# Design review: a minibinder for a bacterial DUF5680 domain-containing protein

The target is a DUF5680 domain-containing protein from bacteria.

Target sequence: MTSYSPAELLAFILAAKRATYVGSGQKLLSYRLGSHDLQYFEGDWAYHDSYLGESDFIGEEAVYFRGQVVWAMNYFGRILRPERITSAQAGQMIKVSLTKMYAEGRFLGGFEHTEGGLTYVDTSEGDEAYFTGREWILREGEKVYELVYHGGLVK

Starting binder sequence: QSIEEAYEKQQREAIAQIKEIIREGEAEGKDPESIRQLKEALRKIIRDNDLQKYVLEANRAIFKILND

Nothing here has been assayed; all structures and effects on binding are model predictions.

## The binder's face toward target L29, Y31 and L33

In the first trial, calculations indicate that I21T/L56P strongly disfavors complex formation with the target. Binder I21, in helix 1, has no stable target contact, while L56, in helix 3, rests against target Y31. The variant cannot be placed reliably. Proline lacks the backbone NH that a helix needs, making L56P the likelier cause, though the swaps are not separated. Neither is kept.

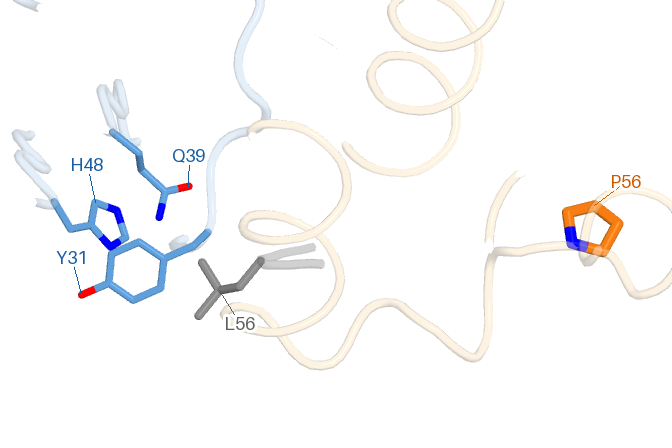
L56P overlaid on the earlier pose near target Y31, Q39 and H48, with the old side chain gray, the new one orange and target residues blue. Only one of the repeated predictions is pictured each time, with dashes for its possible hydrogen bonds; only those that persist from model to model count as bonds in the text.

Think of A58W as a large downgrade to predicted binding. Binder A58, in helix 3, only grazes target L29, and with tryptophan there the model finds no convincing complex. The site probably lacks room for so large a ring, and alanine stays.

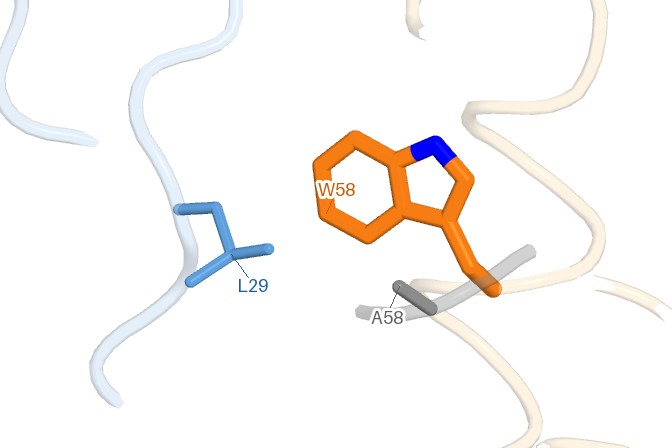
A58W beside target L29.

The binder is next altered by Y7H/N59D, and its predicted grip loosens. Before the swaps, binder Y7 lies against target L33. Binder N59 touches target L28 and L29 and hydrogen-bonds to the L29 backbone and to Q39. The variant's placement is uncertain. Aspartate cannot donate hydrogen bonds as asparagine does, and histidine offers less hydrophobic surface than tyrosine, so either could be responsible. Both are dropped.

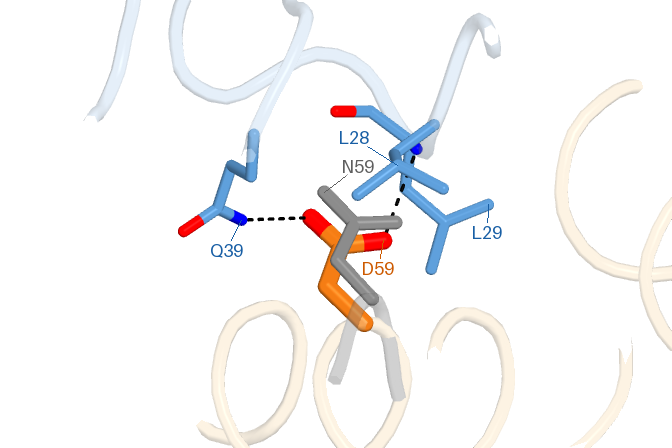
N59D among target L28, L29 and Q39.

## Along helix 1

Introduce I3E and what you get is no real shift in predicted binding. Binder I3 leans on target L33, whereas glutamate finds no lasting contact. The isoleucine seems dispensable, perhaps because binder A6, Y7 and Q10 also cover that leucine. The swap is not adopted.

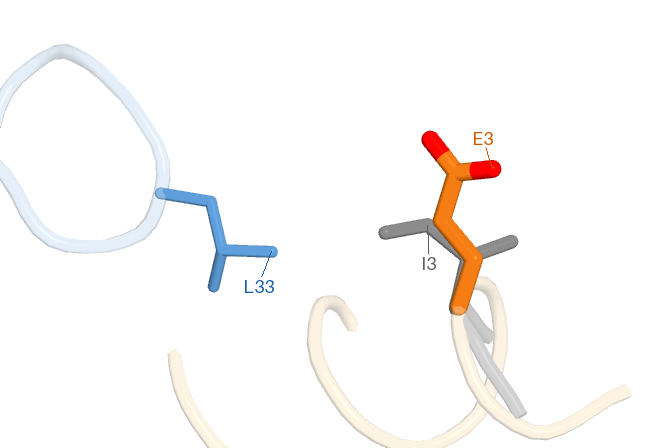
I3E beside target L33.

The I21Q/E24D variant shows essentially unchanged binding in the model. Neither original binder residue holds a contact with the target. The new glutamine just brushes target K27, and the aspartate stays unengaged, suggesting that both positions are peripheral. The starting sequence remains the best design so far.

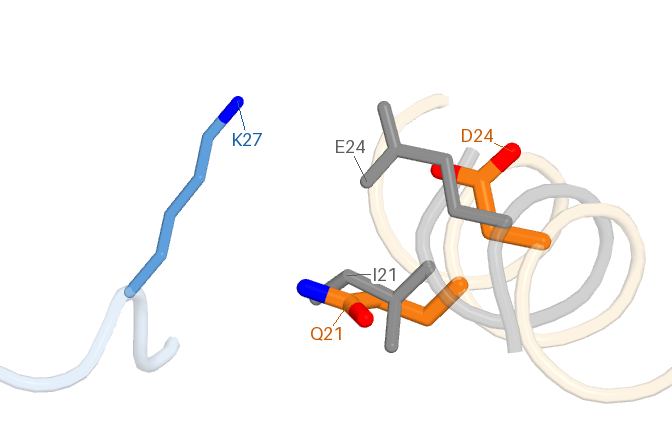
I21Q/E24D with target K27.

Calculations indicate that I21V is roughly neutral toward complex formation. Valine, like isoleucine, makes no persistent target contact here. A hydrogen bond appears elsewhere, between binder N67 and target Q26, but brings no evident benefit, and the swap is set aside.

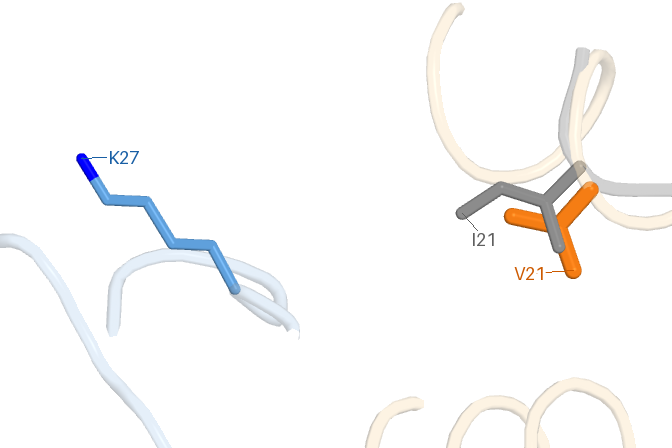
I21V with target K27.

## Helix 3 across the target's loop and strand

Think of Q52Y as a large upgrade to predicted binding. Binder Q52 hardly reaches target Y31, but tyrosine settles against it. An aromatic ring offers a broad, rigid surface, which plausibly suits this loop tyrosine better than a flexible amide does. Binder Q10 also gains a hydrogen bond to the backbone of target G34. This variant becomes the best design so far.

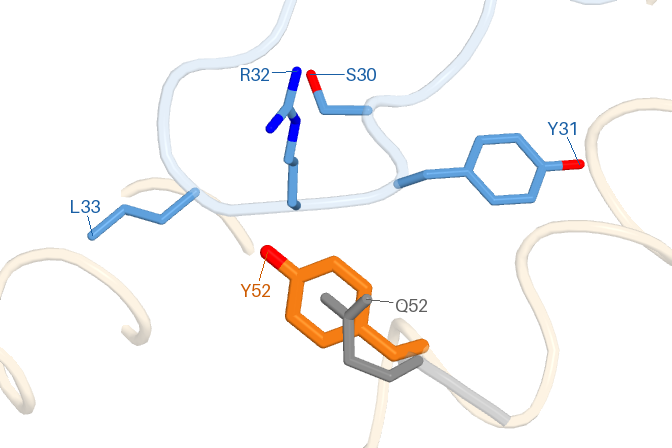
Q52Y alongside target S30, Y31, R32 and L33.

The binder is altered by N59V, and its modelled grip is thereby greatly loosened. Valine still touches target L28 and L29 and adds Y31 and F41, but it gives up asparagine's hydrogen bonds to the L29 backbone and Q39. Extra nonpolar contact apparently cannot pay for leaving those polar groups without their partner. Binder N59 stays.

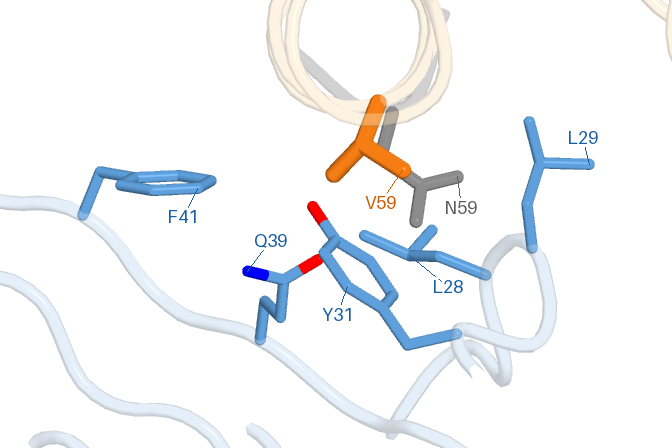
N59V among target L28, L29, Y31, Q39 and F41.

Introduce V55M and what you get is a steep decline in predicted binding. Binder V55 fits against target L29 and Y31, while the methionine variant has no dependable bound arrangement. A compact side chain may be all that fits there, so valine is retained.

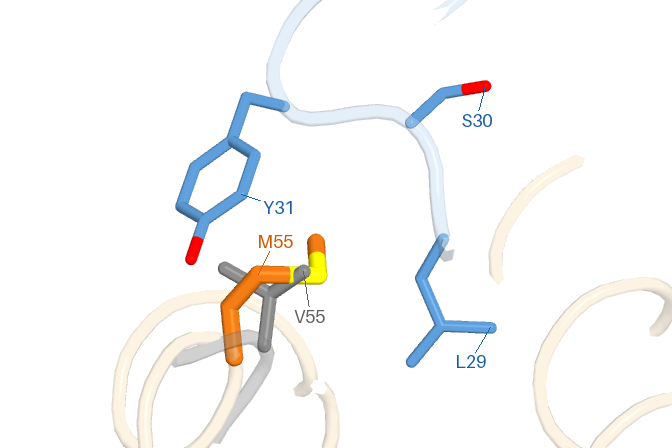
V55M near target L29, S30 and Y31.

The K19E/F63Y variant shows improved binding in the model. Binder position 19, in helix 1, has no regular target contact before or after. At 63, tyrosine preserves the ring's contacts with target Y40 and F41 and adds a hydrogen bond to the F41 backbone. Elsewhere, binder Y52 gains a hydrogen bond to the target L33 backbone, while binder N59 meets target Y31 and loses its bond to Q39. The new hydroxyl is a plausible explanation, though this trial does not isolate it. Both swaps are carried forward.

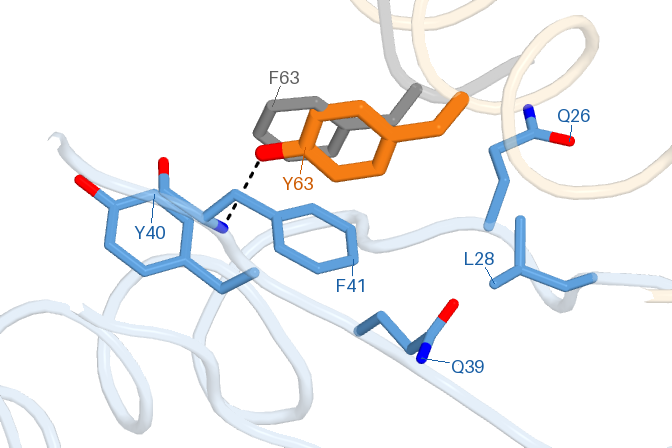
F63Y with target Q26, L28, Q39, Y40 and F41.

## The margins around target K27, L29 and Y31

Calculations indicate that A14M disfavors complex formation. Binder A14, in helix 1, skims target L29, and methionine makes fuller contact with L29 and S30. However, binder Q10 loses its hydrogen bond to the target R32 backbone, and binder Y52 comes away from target Y31 and R32. The longer side chain may prop the surfaces apart, and it is not kept.

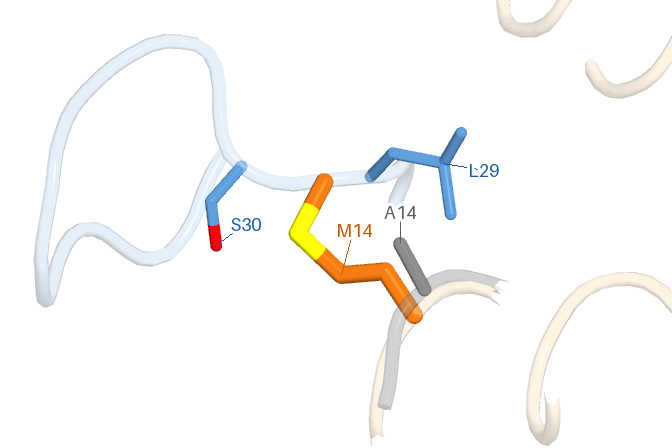
A14M beside target L29 and S30.

Think of L56Y as an upgrade to predicted binding. In the best design so far, binder L56 makes only glancing contact with target Y31. Tyrosine reaches both Y31 and F41, but just as lightly. A ring may suit these aromatic neighbours, though the contacts do not really explain the gain. The swap is carried forward.

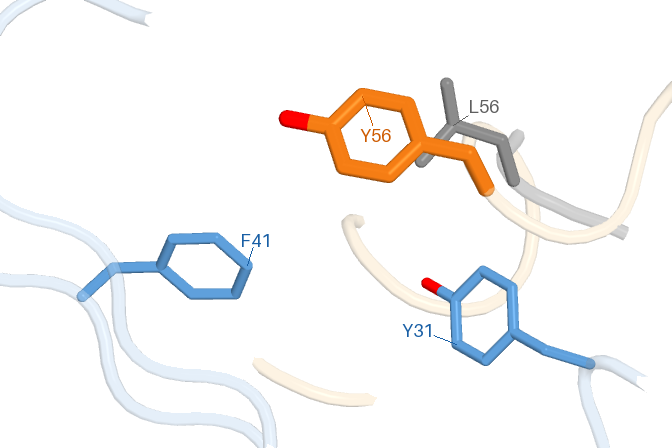
L56Y near target Y31 and F41.

The binder is altered by A58L, which sharply loosens its computed grip. Leucine presses on target L29 where alanine merely brushed it, and binder N59 loses a hydrogen bond that it now makes to target Y31. Together with A58W, this suggests that bulk at 58 disturbs the neighbouring fit. Alanine again stays.

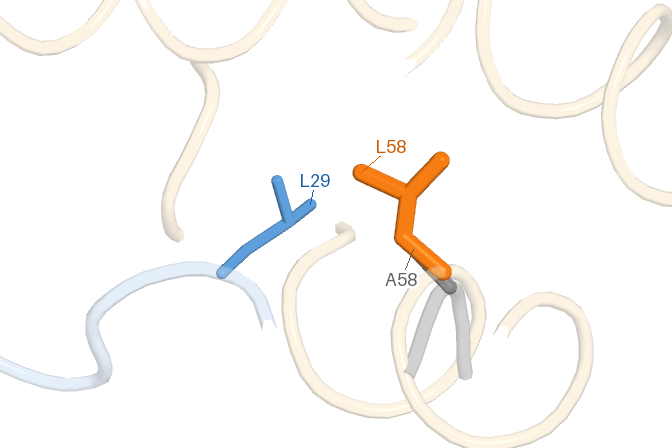
A58L beside target L29.

Introduce L66R and predicted binding hardly shifts. Binder L66, near the end of helix 3, lightly touches target Q26, while arginine hydrogen-bonds to the backbone of target K27. The cost of ordering a long, well-hydrated side chain may cancel that bond's value. The swap is not taken up.

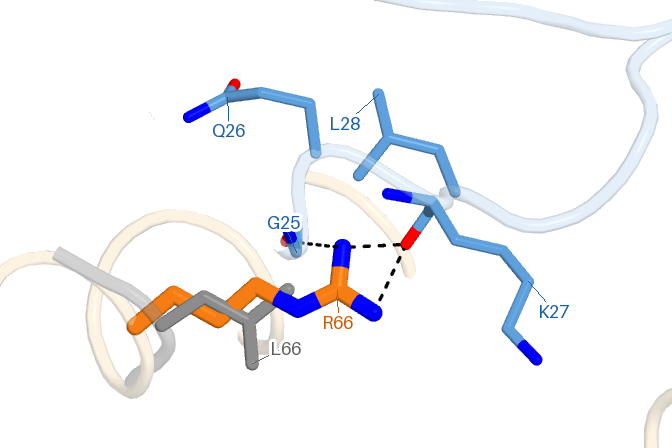
L66R alongside target G25, Q26, K27 and L28.

## Binder contacts with target rings and backbone

The N59R variant shows greatly reduced binding in the model. Binder N59 nestles among target L28, L29 and Y31, hydrogen-bonding to the L29 backbone and to Y31. With arginine, no trustworthy complex emerges. A long, charged side chain probably cannot reproduce the small amide's fit, and asparagine remains.

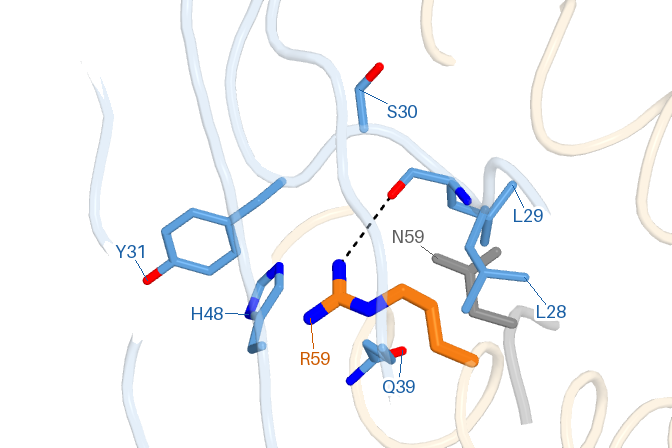
N59R among target L28, L29, S30, Y31, Q39 and H48.

Calculations indicate that Y52R disfavors complex formation. Binder Y52 lies against target Y31 and R32, whereas arginine holds no stable contact. Losing the ring is a likely cause, and repulsion from the positively charged target R32 may add to it. Tyrosine is kept.

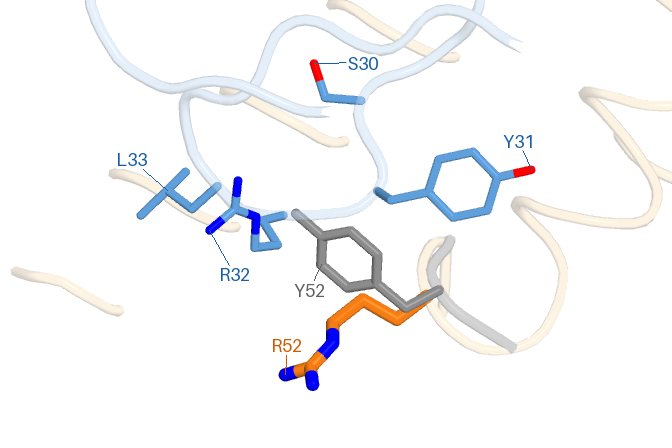
Y52R alongside target S30, Y31, R32 and L33.

Think of Y63H as a downgrade to expected binding. Binder Y63 spans target Q39, Y40 and F41 and hydrogen-bonds to the F41 backbone. Histidine touches only F41 and lacks that bond. Although aromatic and polar, it seems too short to do tyrosine's job along this strand, and the swap is dropped.

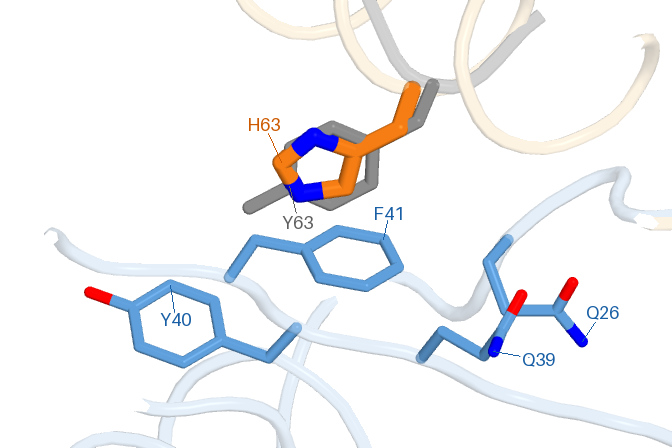
Y63H with target Q26, Q39, Y40 and F41.

The binder is altered by Y56W/Y63F, and its predicted grip becomes much looser. Tryptophan sits more fully against target Y31 and F41 than binder Y56 does. Phenylalanine keeps contact with target Y40 and F41 but loses Q39 and the F41 backbone bond. Binder N59 also leaves target Y31 and hydrogen-bonds to Q39 instead. The missing hydroxyl at 63, crowding at 56 or both could be responsible. Neither swap is kept.

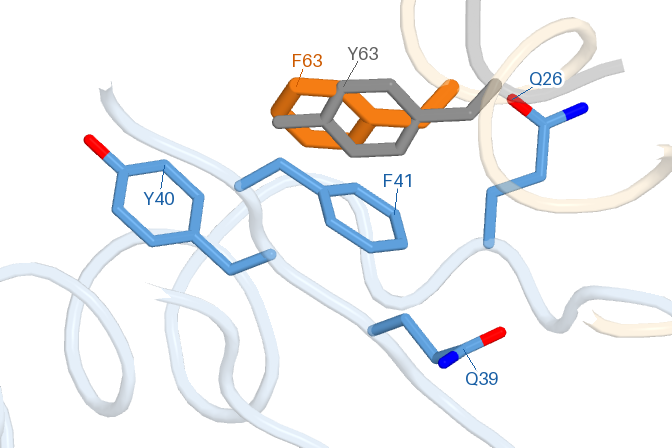
Y63F with target Q26, Q39, Y40 and F41.

Introduce Q10I and what you get is a large decline in predicted binding. Binder Q10, in helix 1, rests on target L33 while hydrogen-bonding to the backbone on either side, at R32 and G34. Isoleucine preserves only the L33 contact, which suggests that the polar bonds are what make this position valuable. Glutamine stays.

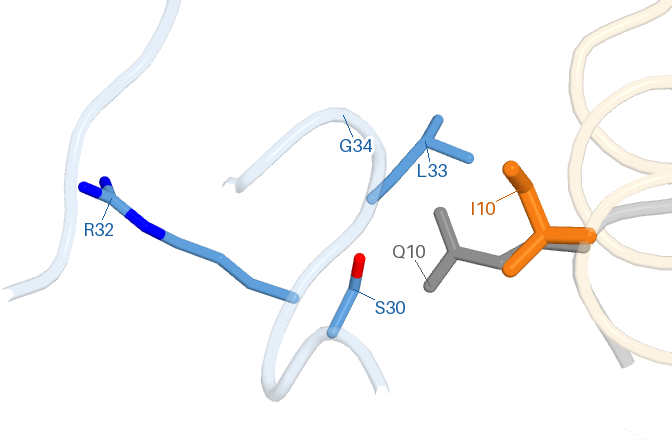
Q10I near target S30, R32, L33 and G34.

## The whole interface

The best design overall carries K19E/Q52Y/L56Y/F63Y. It is predicted to bind far better than the starting design, and its interface is modelled with confidence.

Final binder sequence: QSIEEAYEKQQREAIAQIEEIIREGEAEGKDPESIRQLKEALRKIIRDNDLYKYVYEANRAIYKILND

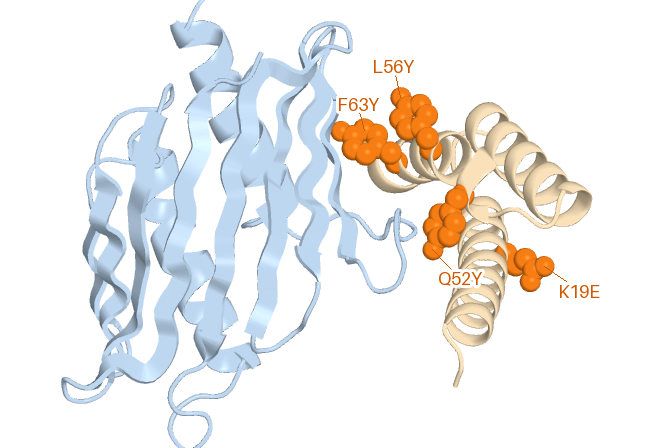
The final complex, with the target pale blue, the binder pale orange and the K19E/Q52Y/L56Y/F63Y side chains as orange spheres.

The predictions favor a binder that covers the target's loop from Q26 to G34 and its strand from Q39 to F41, combining close packing with hydrogen bonds to the target backbone. That means glutamine at binder position 10 for target R32 and G34, asparagine at 59 for target L29, and tyrosine at 63 for target F41. Hydrophobic replacements at 10 and 59 fare badly even though they keep touching the target.

Around target Y31, the predictions favor tyrosine at binder position 52, the largest single gain, and at 56, where the reason is less clear. Near target L29 they favor small binder side chains: alanine at 14 and 58, and valine at 55. Binder positions 3, 21, 24 and 66 each tolerate some change without benefit, and E19 has no demonstrated role of its own.

The predictions argue against added bulk at binder positions 14, 55 and 58, arginine at 52 or 59, histidine at 63 and, probably, proline within helix 3. On this target, a new contact seems to be worth little if it displaces the hydrogen bonds and ring contacts around it.